Side-chain replacements in a minibinder against an LEA type 2 family protein

The target is an LEA type 2 family protein from Gammaproteobacteria: MINSHPVEVKLESLEFVKANPFEQRFKLNINIKNSQSKKLYVRTLDYKVLLNGIEISTGEEPIWQDIPAFSTQQFDIVVSTNIWGELKPIVNSIKDTREVNYYFTGNLMTGSLLNQRISYVRHSGTLTPDQLPMKKIQRLQKLAPTLNF

The starting binder has 65 residues: SDADEDRFTLLLLFLAAVRQGPGMLEGFARFARELAKHPELREEARELERFAREVIRERRRRRRR

In silico complex, binder last:
Amino acid sequence: MINSHPVEVKLESLEFVKANPFEQRFKLNINIKNSQSKKLYVRTLDYKVLLNGIEISTGEEPIWQDIPAFSTQQFDIVVSTNIWGELKPIVNSIKDTREVNYYFTGNLMTGSLLNQRISYVRHSGTLTPDQLPMKKIQRLQKLAPTLNF
Amino acid sequence: SDADEDRFTLLLLFLAAVRQGPGMLEGFARFARELAKHPELREEARELERFAREVIRERRRRRRR
């Protein structure tokens, strides 16, 4: 059952943290607004990340913190993605859509043991070359100066 | 680290090349081949070059059908 007024949850920002050949890590800043007159106990966030409908990450993040009445708090979670392991289906999806879309969906479990609630978190966007900082692209180009991508 | 950022940037460039089409993807494959000369990017660059060439080949088969 969704209660969209008392508790609002949204993704404020996503920040790259680390990548290796098999894992990319991002720090997500999650904003949780408690519009209730009572304390909100935040338990866990279950989440999925998809690229063009293909799951590249899933996890369960313990939070275990209280949010005071009529207040907003921000939480950082670290999400690991496996884009590399799903490259073939991702590439095939691009042939059909010409876009690379990401979608974050989460279930935020709140409340006491006997009165738990779920708040839904949804966020989407598009990955394009225009969103990459030119400095990062230029660093790679310096390693291959005779080729311009 | 810079190497981690470079690896991620390379992956995103690959996906962008796939989106743009076979001409850009051929350019990416040549770019990745040059990047494979650098040890910190070698494994990723080789894998993405191989995959890029596979995608180009598969698109040629798809057009024949």

All structures and binding outcomes described here are computed predictions, not measurements.

The first mutant combines Val18Leu, Leu41Met and Phe51Tyr, and is expected to be a weaker binder than the starting design, which remains the parent sequence. In helix 1, Leu18 keeps target Ile94 but loses Val91. Loop position 41 stays marginal, and Tyr51 in helix 3 retains target Leu87, Lys88 and Val91. The larger side chains may fit this mostly nonpolar patch poorly.

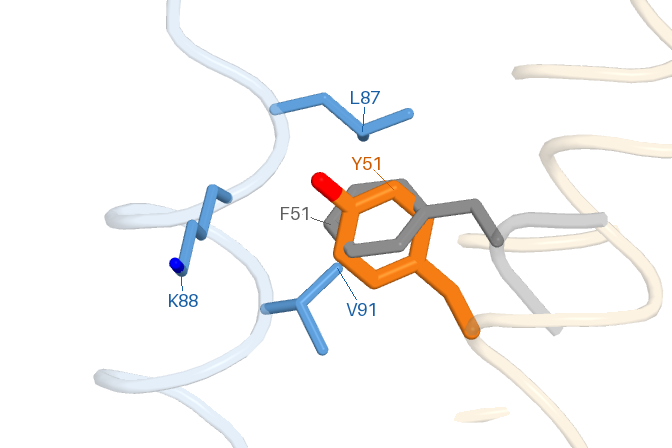
Phe51Tyr is shown beside target Leu87, Lys88 and Val91, with the old side chain gray, the new one orange and target residues blue. These views use one predicted model apiece and draw its polar contacts as dashes; the text follows the consensus of the predictions, so the two can differ.

Arg19Tyr, in helix 1, is predicted to be neutral and is not adopted. Arginine lies against target Ile94, Arg98 and Glu99, whereas tyrosine meets Thr126, Thr128 and Pro129 and hydrogen bonds to Arg98 through its backbone. One set of contacts apparently substitutes for the other.

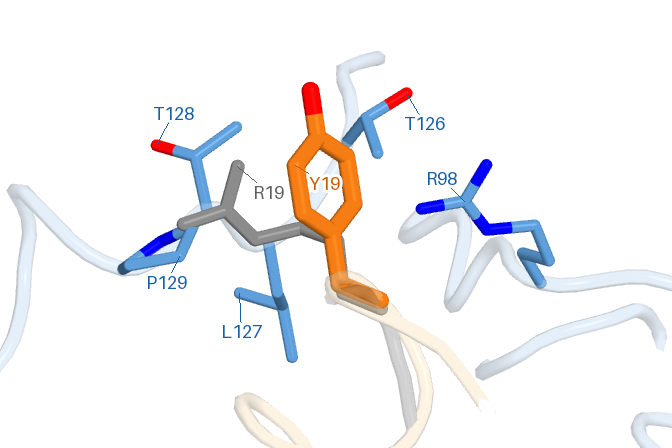
Arg19Tyr is shown near target Arg98 and Thr126 to Pro129, with the old binder overlaid on the new pose.

Met24Ala, in helix 2, is predicted to be deleterious. Methionine rests on target Phe149, which alanine hardly reaches, so the likely cost is reduced nonpolar cover for that ring. The parent sequence stands.

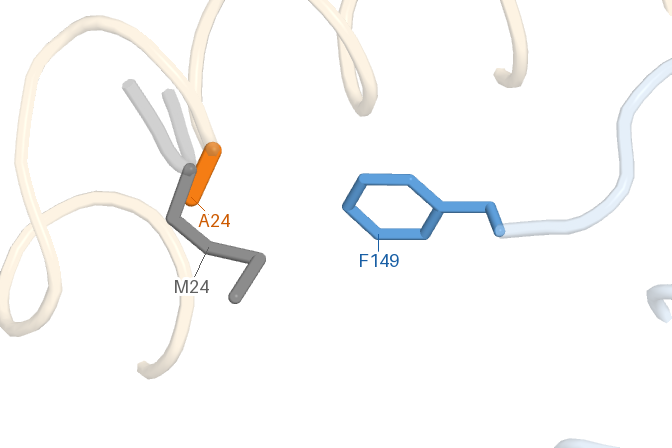
Met24Ala is shown beside target Phe149.

A weaker binder is also expected from Asp4Ile, early in helix 1. Isoleucine keeps target Ala19 and adds Asn20, but farther away binder Phe14 loses target Leu87, and binder Glu58 loses its salt bridge to target Lys95. These distant shifts may outweigh the gains.

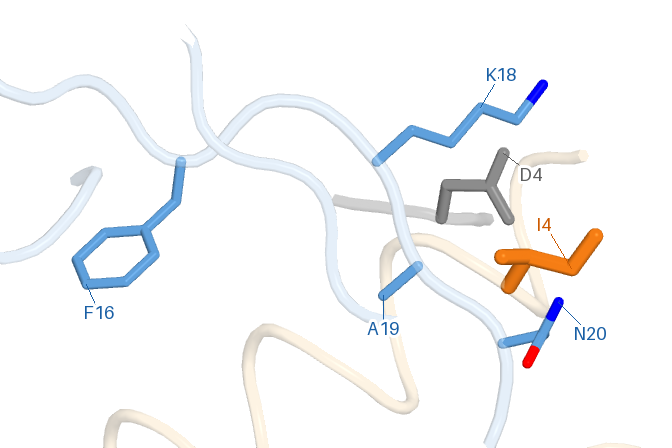
Asp4Ile is shown with target Phe16, Lys18, Ala19 and Asn20.

Together, Asp2Glu, Arg19Ala and Met24Ala are predicted to be beneficial, and this mutant becomes the parent sequence. The longer Glu2 forms a salt bridge with target Arg139, which aspartate only grazes. Binder Ala19 retains just target Arg98, and Ala24 has no stable partner. Since Met24Ala alone is unfavorable, the gain presumably comes from the other replacements or from the combination.

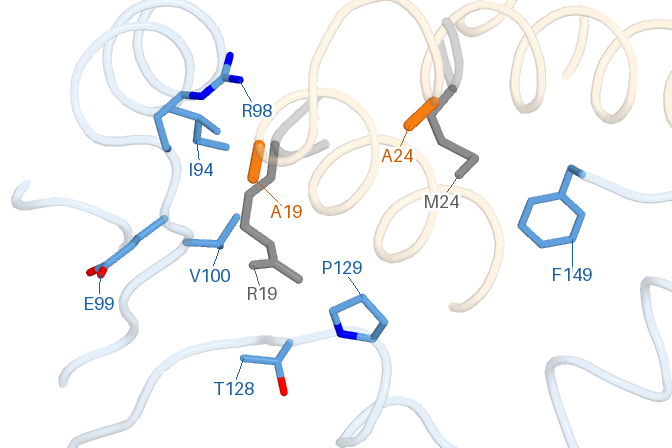
Arg19Ala and Met24Ala are shown with target residues including Ile94, Arg98, Glu99 and Phe149.

Leu35Val, in helix 2, is predicted to be neutral and is not kept. The shorter valine gives up leucine's contact with target Leu143, suggesting that this contact is dispensable.

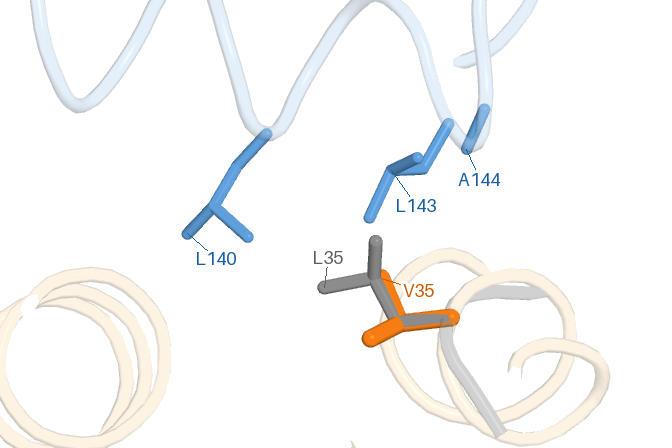
Leu35Val is shown with target Leu140, Leu143 and Ala144.

The mutant carrying Asp4Leu, Glu34Pro and Glu47Asp is expected to be a much weaker binder. In the parent sequence, these positions touch target Phe16 and Ala19, Ala144 and Leu147, and Trp84, respectively. The mutant cannot be placed reliably, so its contacts are unknown. Proline may disrupt helix 2, although its effect is not isolated.

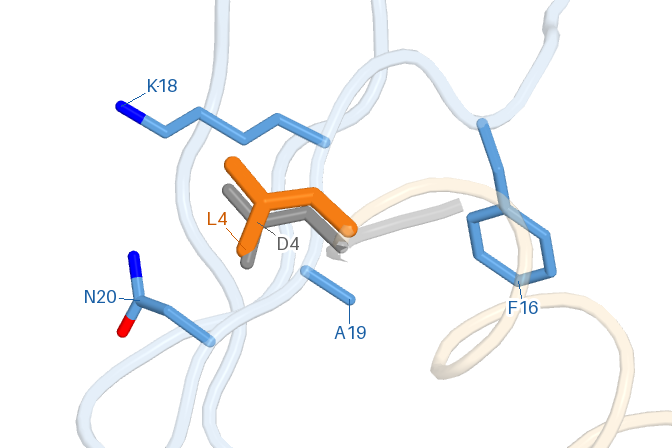
Asp4Leu is shown with target Phe16, Lys18, Ala19 and Asn20.

Leu35Phe is predicted to be deleterious. The ring adds target Leu140 and Ala144 to the existing Leu143 contact, but binder Thr9, Leu11 and Phe31 lose target Ile137, Leu87 and Gln141, respectively. Given the tolerance for valine, extra bulk here probably disturbs packing elsewhere.

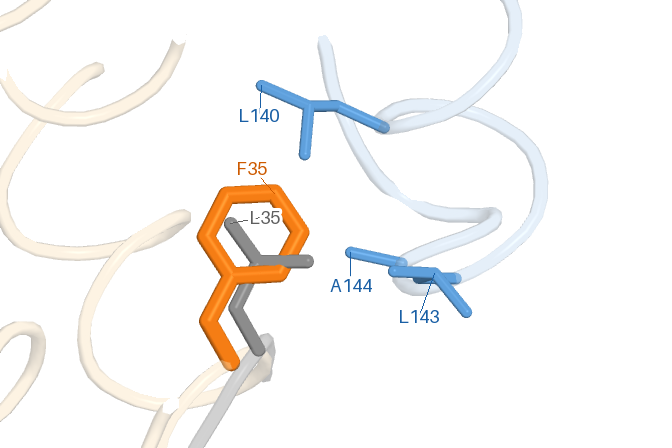
Leu35Phe is shown with target Leu140, Leu143 and Ala144.

Combining Glu5Tyr, Ala19Phe and Glu44Leu is predicted to be strongly deleterious. Tyr5 still touches target Phe16 but cannot reproduce glutamate's salt bridge to Lys136. Phe19 gains target Ile94 and Pro129, while Leu44 in helix 3 keeps target Trp84. The lost charge pair is a plausible cause, though the three effects cannot be separated.

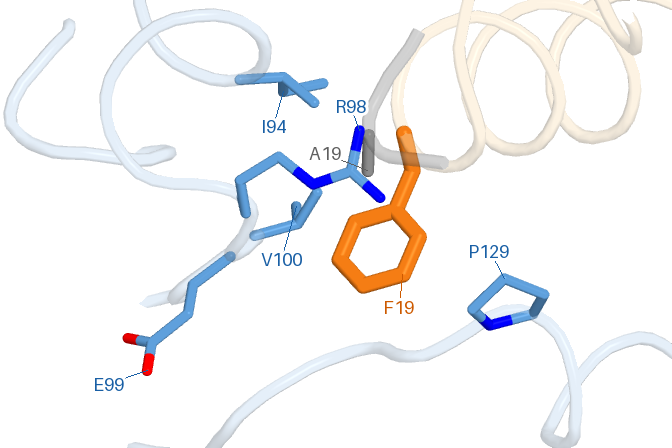
Ala19Phe is shown with target Ile94, Arg98, Glu99, Val100 and Pro129.

With Glu2Asp, Leu11Tyr and Ala19Arg, the design is expected to be a much weaker binder, and no reliable bound arrangement emerges. Two replacements restore starting residues, so suspicion falls on Leu11Tyr in helix 1. Leucine sits among target Ile83, Trp84 and Leu87, a hydrophobic cluster that may not accommodate a larger ring with a polar hydroxyl.

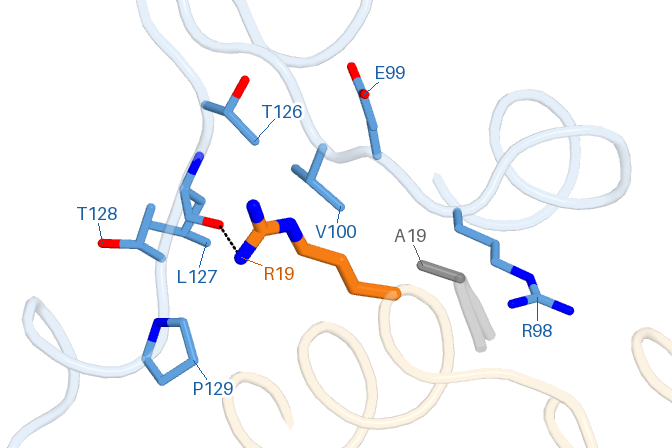
Ala19Arg is shown with target Arg98 to Val100 and Thr126 to Pro129.

On its own, Glu2Asp is predicted to be neutral, and Glu2 is retained. Either acid pairs with target Arg139 in this background. This points to Arg19Ala as the likely source of the earlier gain, at least alongside Ala24, although the contacts do not reveal why.

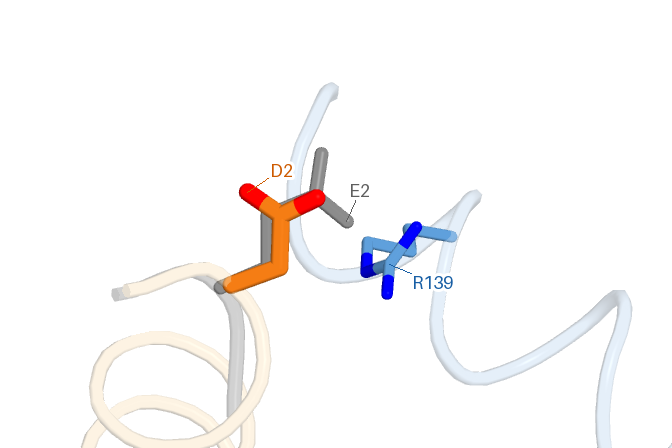
Glu2Asp is shown beside target Arg139.

Asp4Ser is expected to give a weaker binder. Serine hydrogen bonds to the backbone of target Ala19 but loses Phe16. Because both a small polar residue and the nonpolar isoleucine fall short, aspartate's charge may matter, perhaps through attraction to nearby target Lys18.

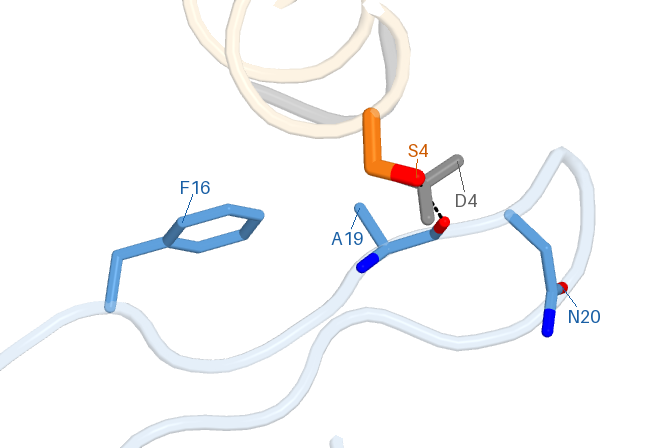
Asp4Ser is shown with target Phe16, Ala19 and Asn20.

The set Leu13Met, Phe14Leu and Glu34Tyr is predicted to be strongly deleterious. In helix 1, position 13 loses target Leu132 and position 14 loses target Val91. Tyr34 gains target Leu143, but binder His38 no longer hydrogen bonds to that residue's backbone. Thinner hydrophobic packing along helix 1 may contribute, though no single replacement can be blamed.

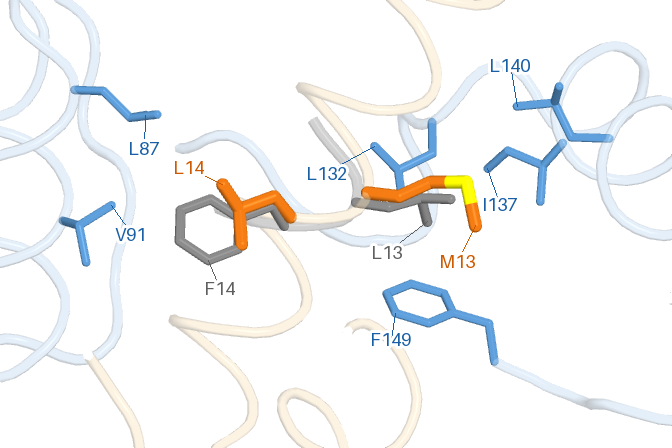
Leu13Met and Phe14Leu are shown with target Leu87, Val91, Leu132, Ile137, Leu140 and Phe149.

A much weaker binder is expected from Glu5Asp, Thr9Arg and Phe51Leu. The shorter Asp5 loses the salt bridge to target Lys136. Arg9 hydrogen bonds to that lysine's backbone but loses target Ile137, and Leu51 keeps only target Leu87. Bringing a positive charge near target Lys136 and Arg139 while withdrawing an acid is plausibly unfavorable.

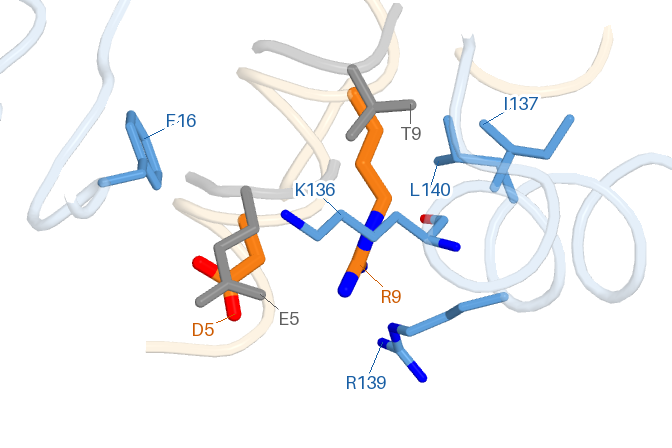
Thr9Arg and Glu5Asp are shown with target Phe16, Lys136, Ile137, Arg139 and Leu140.

Gly27Arg, His38Glu and Phe51Leu are jointly predicted to be neutral, leaving the parent sequence unchanged. Arg27 in helix 2 only skims the target, loop residue Glu38 touches target Leu143 without histidine's hydrogen bond, and Leu51 again loses target Lys88 and Val91. Unless these replacements compensate for one another, the preceding mutant's large penalty probably arises at position 5, position 9 or both.

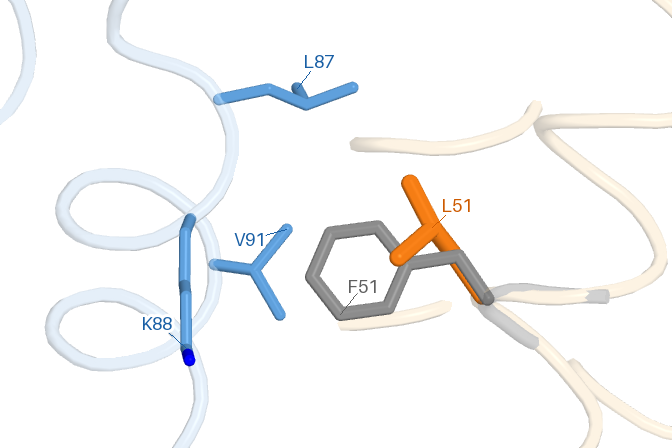
Phe51Leu is shown with target Leu87, Lys88 and Val91.

The Ala16Ile mutant is expected to be a stronger binder and becomes the parent sequence. Alanine at this helix 1 position scarcely reaches target Leu132, whereas isoleucine nestles against Leu127, Thr128, Pro129 and Leu132. The branched hydrocarbon appears to fill a largely nonpolar space without displacing other contacts.

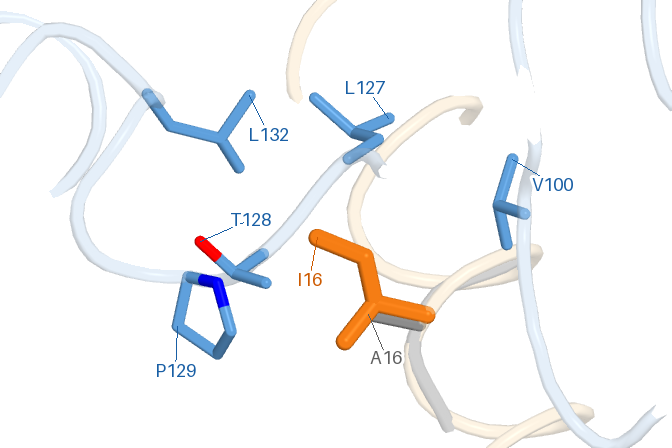
Ala16Ile is shown with target Val100, Leu127, Thr128, Pro129 and Leu132.

Glu47Arg, in helix 3, is predicted to be neutral and is not carried forward. Both residues lie against target Trp84, suggesting that this contact depends on their aliphatic stems more than on their charge.

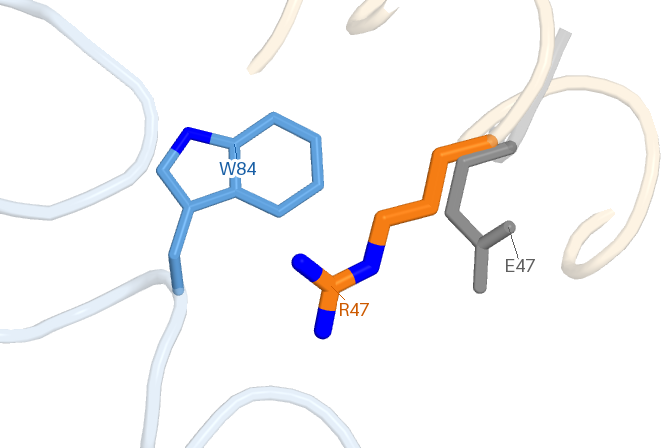
Glu47Arg is shown beside target Trp84.

The best design overall carries Asp2Glu, Ala16Ile, Arg19Ala and Met24Ala, and is expected to be a much stronger binder than the starting design: SEADEDRFTLLLLFLIAVAQGPGALEGFARFARELAKHPELREEARELERFAREVIRERRRRRRR

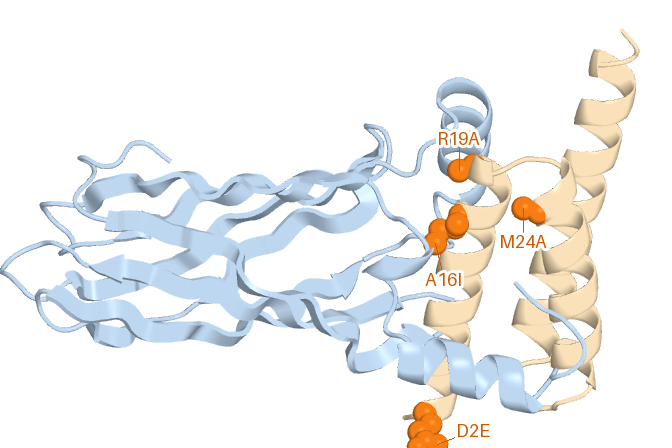
The final complex is shown with the target pale blue, the binder pale orange and the side chains that differ from the start as orange spheres.

The predictions favor a binder whose first helix presents a closely fitted hydrophobic face. Leu11, Phe14 and Val18 cover target Ile83, Trp84, Leu87, Val91 and Ile94, while Leu12, Leu13 and Ile16 gather around target Leu132. Isoleucine at position 16 is the clearest individual gain, and the case for alanine at position 19 is indirect. Acidic residues suit the start of this helix, with aspartate preferred at position 4, and Glu5 and Asp6 pairing with the basic patch at target Lys136 and Arg139. Binder Phe28 and Phe31 extend the nonpolar interface to target Phe149 and Leu140.

Binder positions 2, 27, 38, 47 and 51 appear to tolerate some variation. The predictions disfavor aromatic bulk at position 35, isoleucine or serine at position 4, and trimming Met24 on its own. Less directly, the combined mutants argue against tyrosine at position 11, proline in helix 2, thinner packing at positions 13 and 14, and losing Glu5 or adding positive charge beside target Lys136.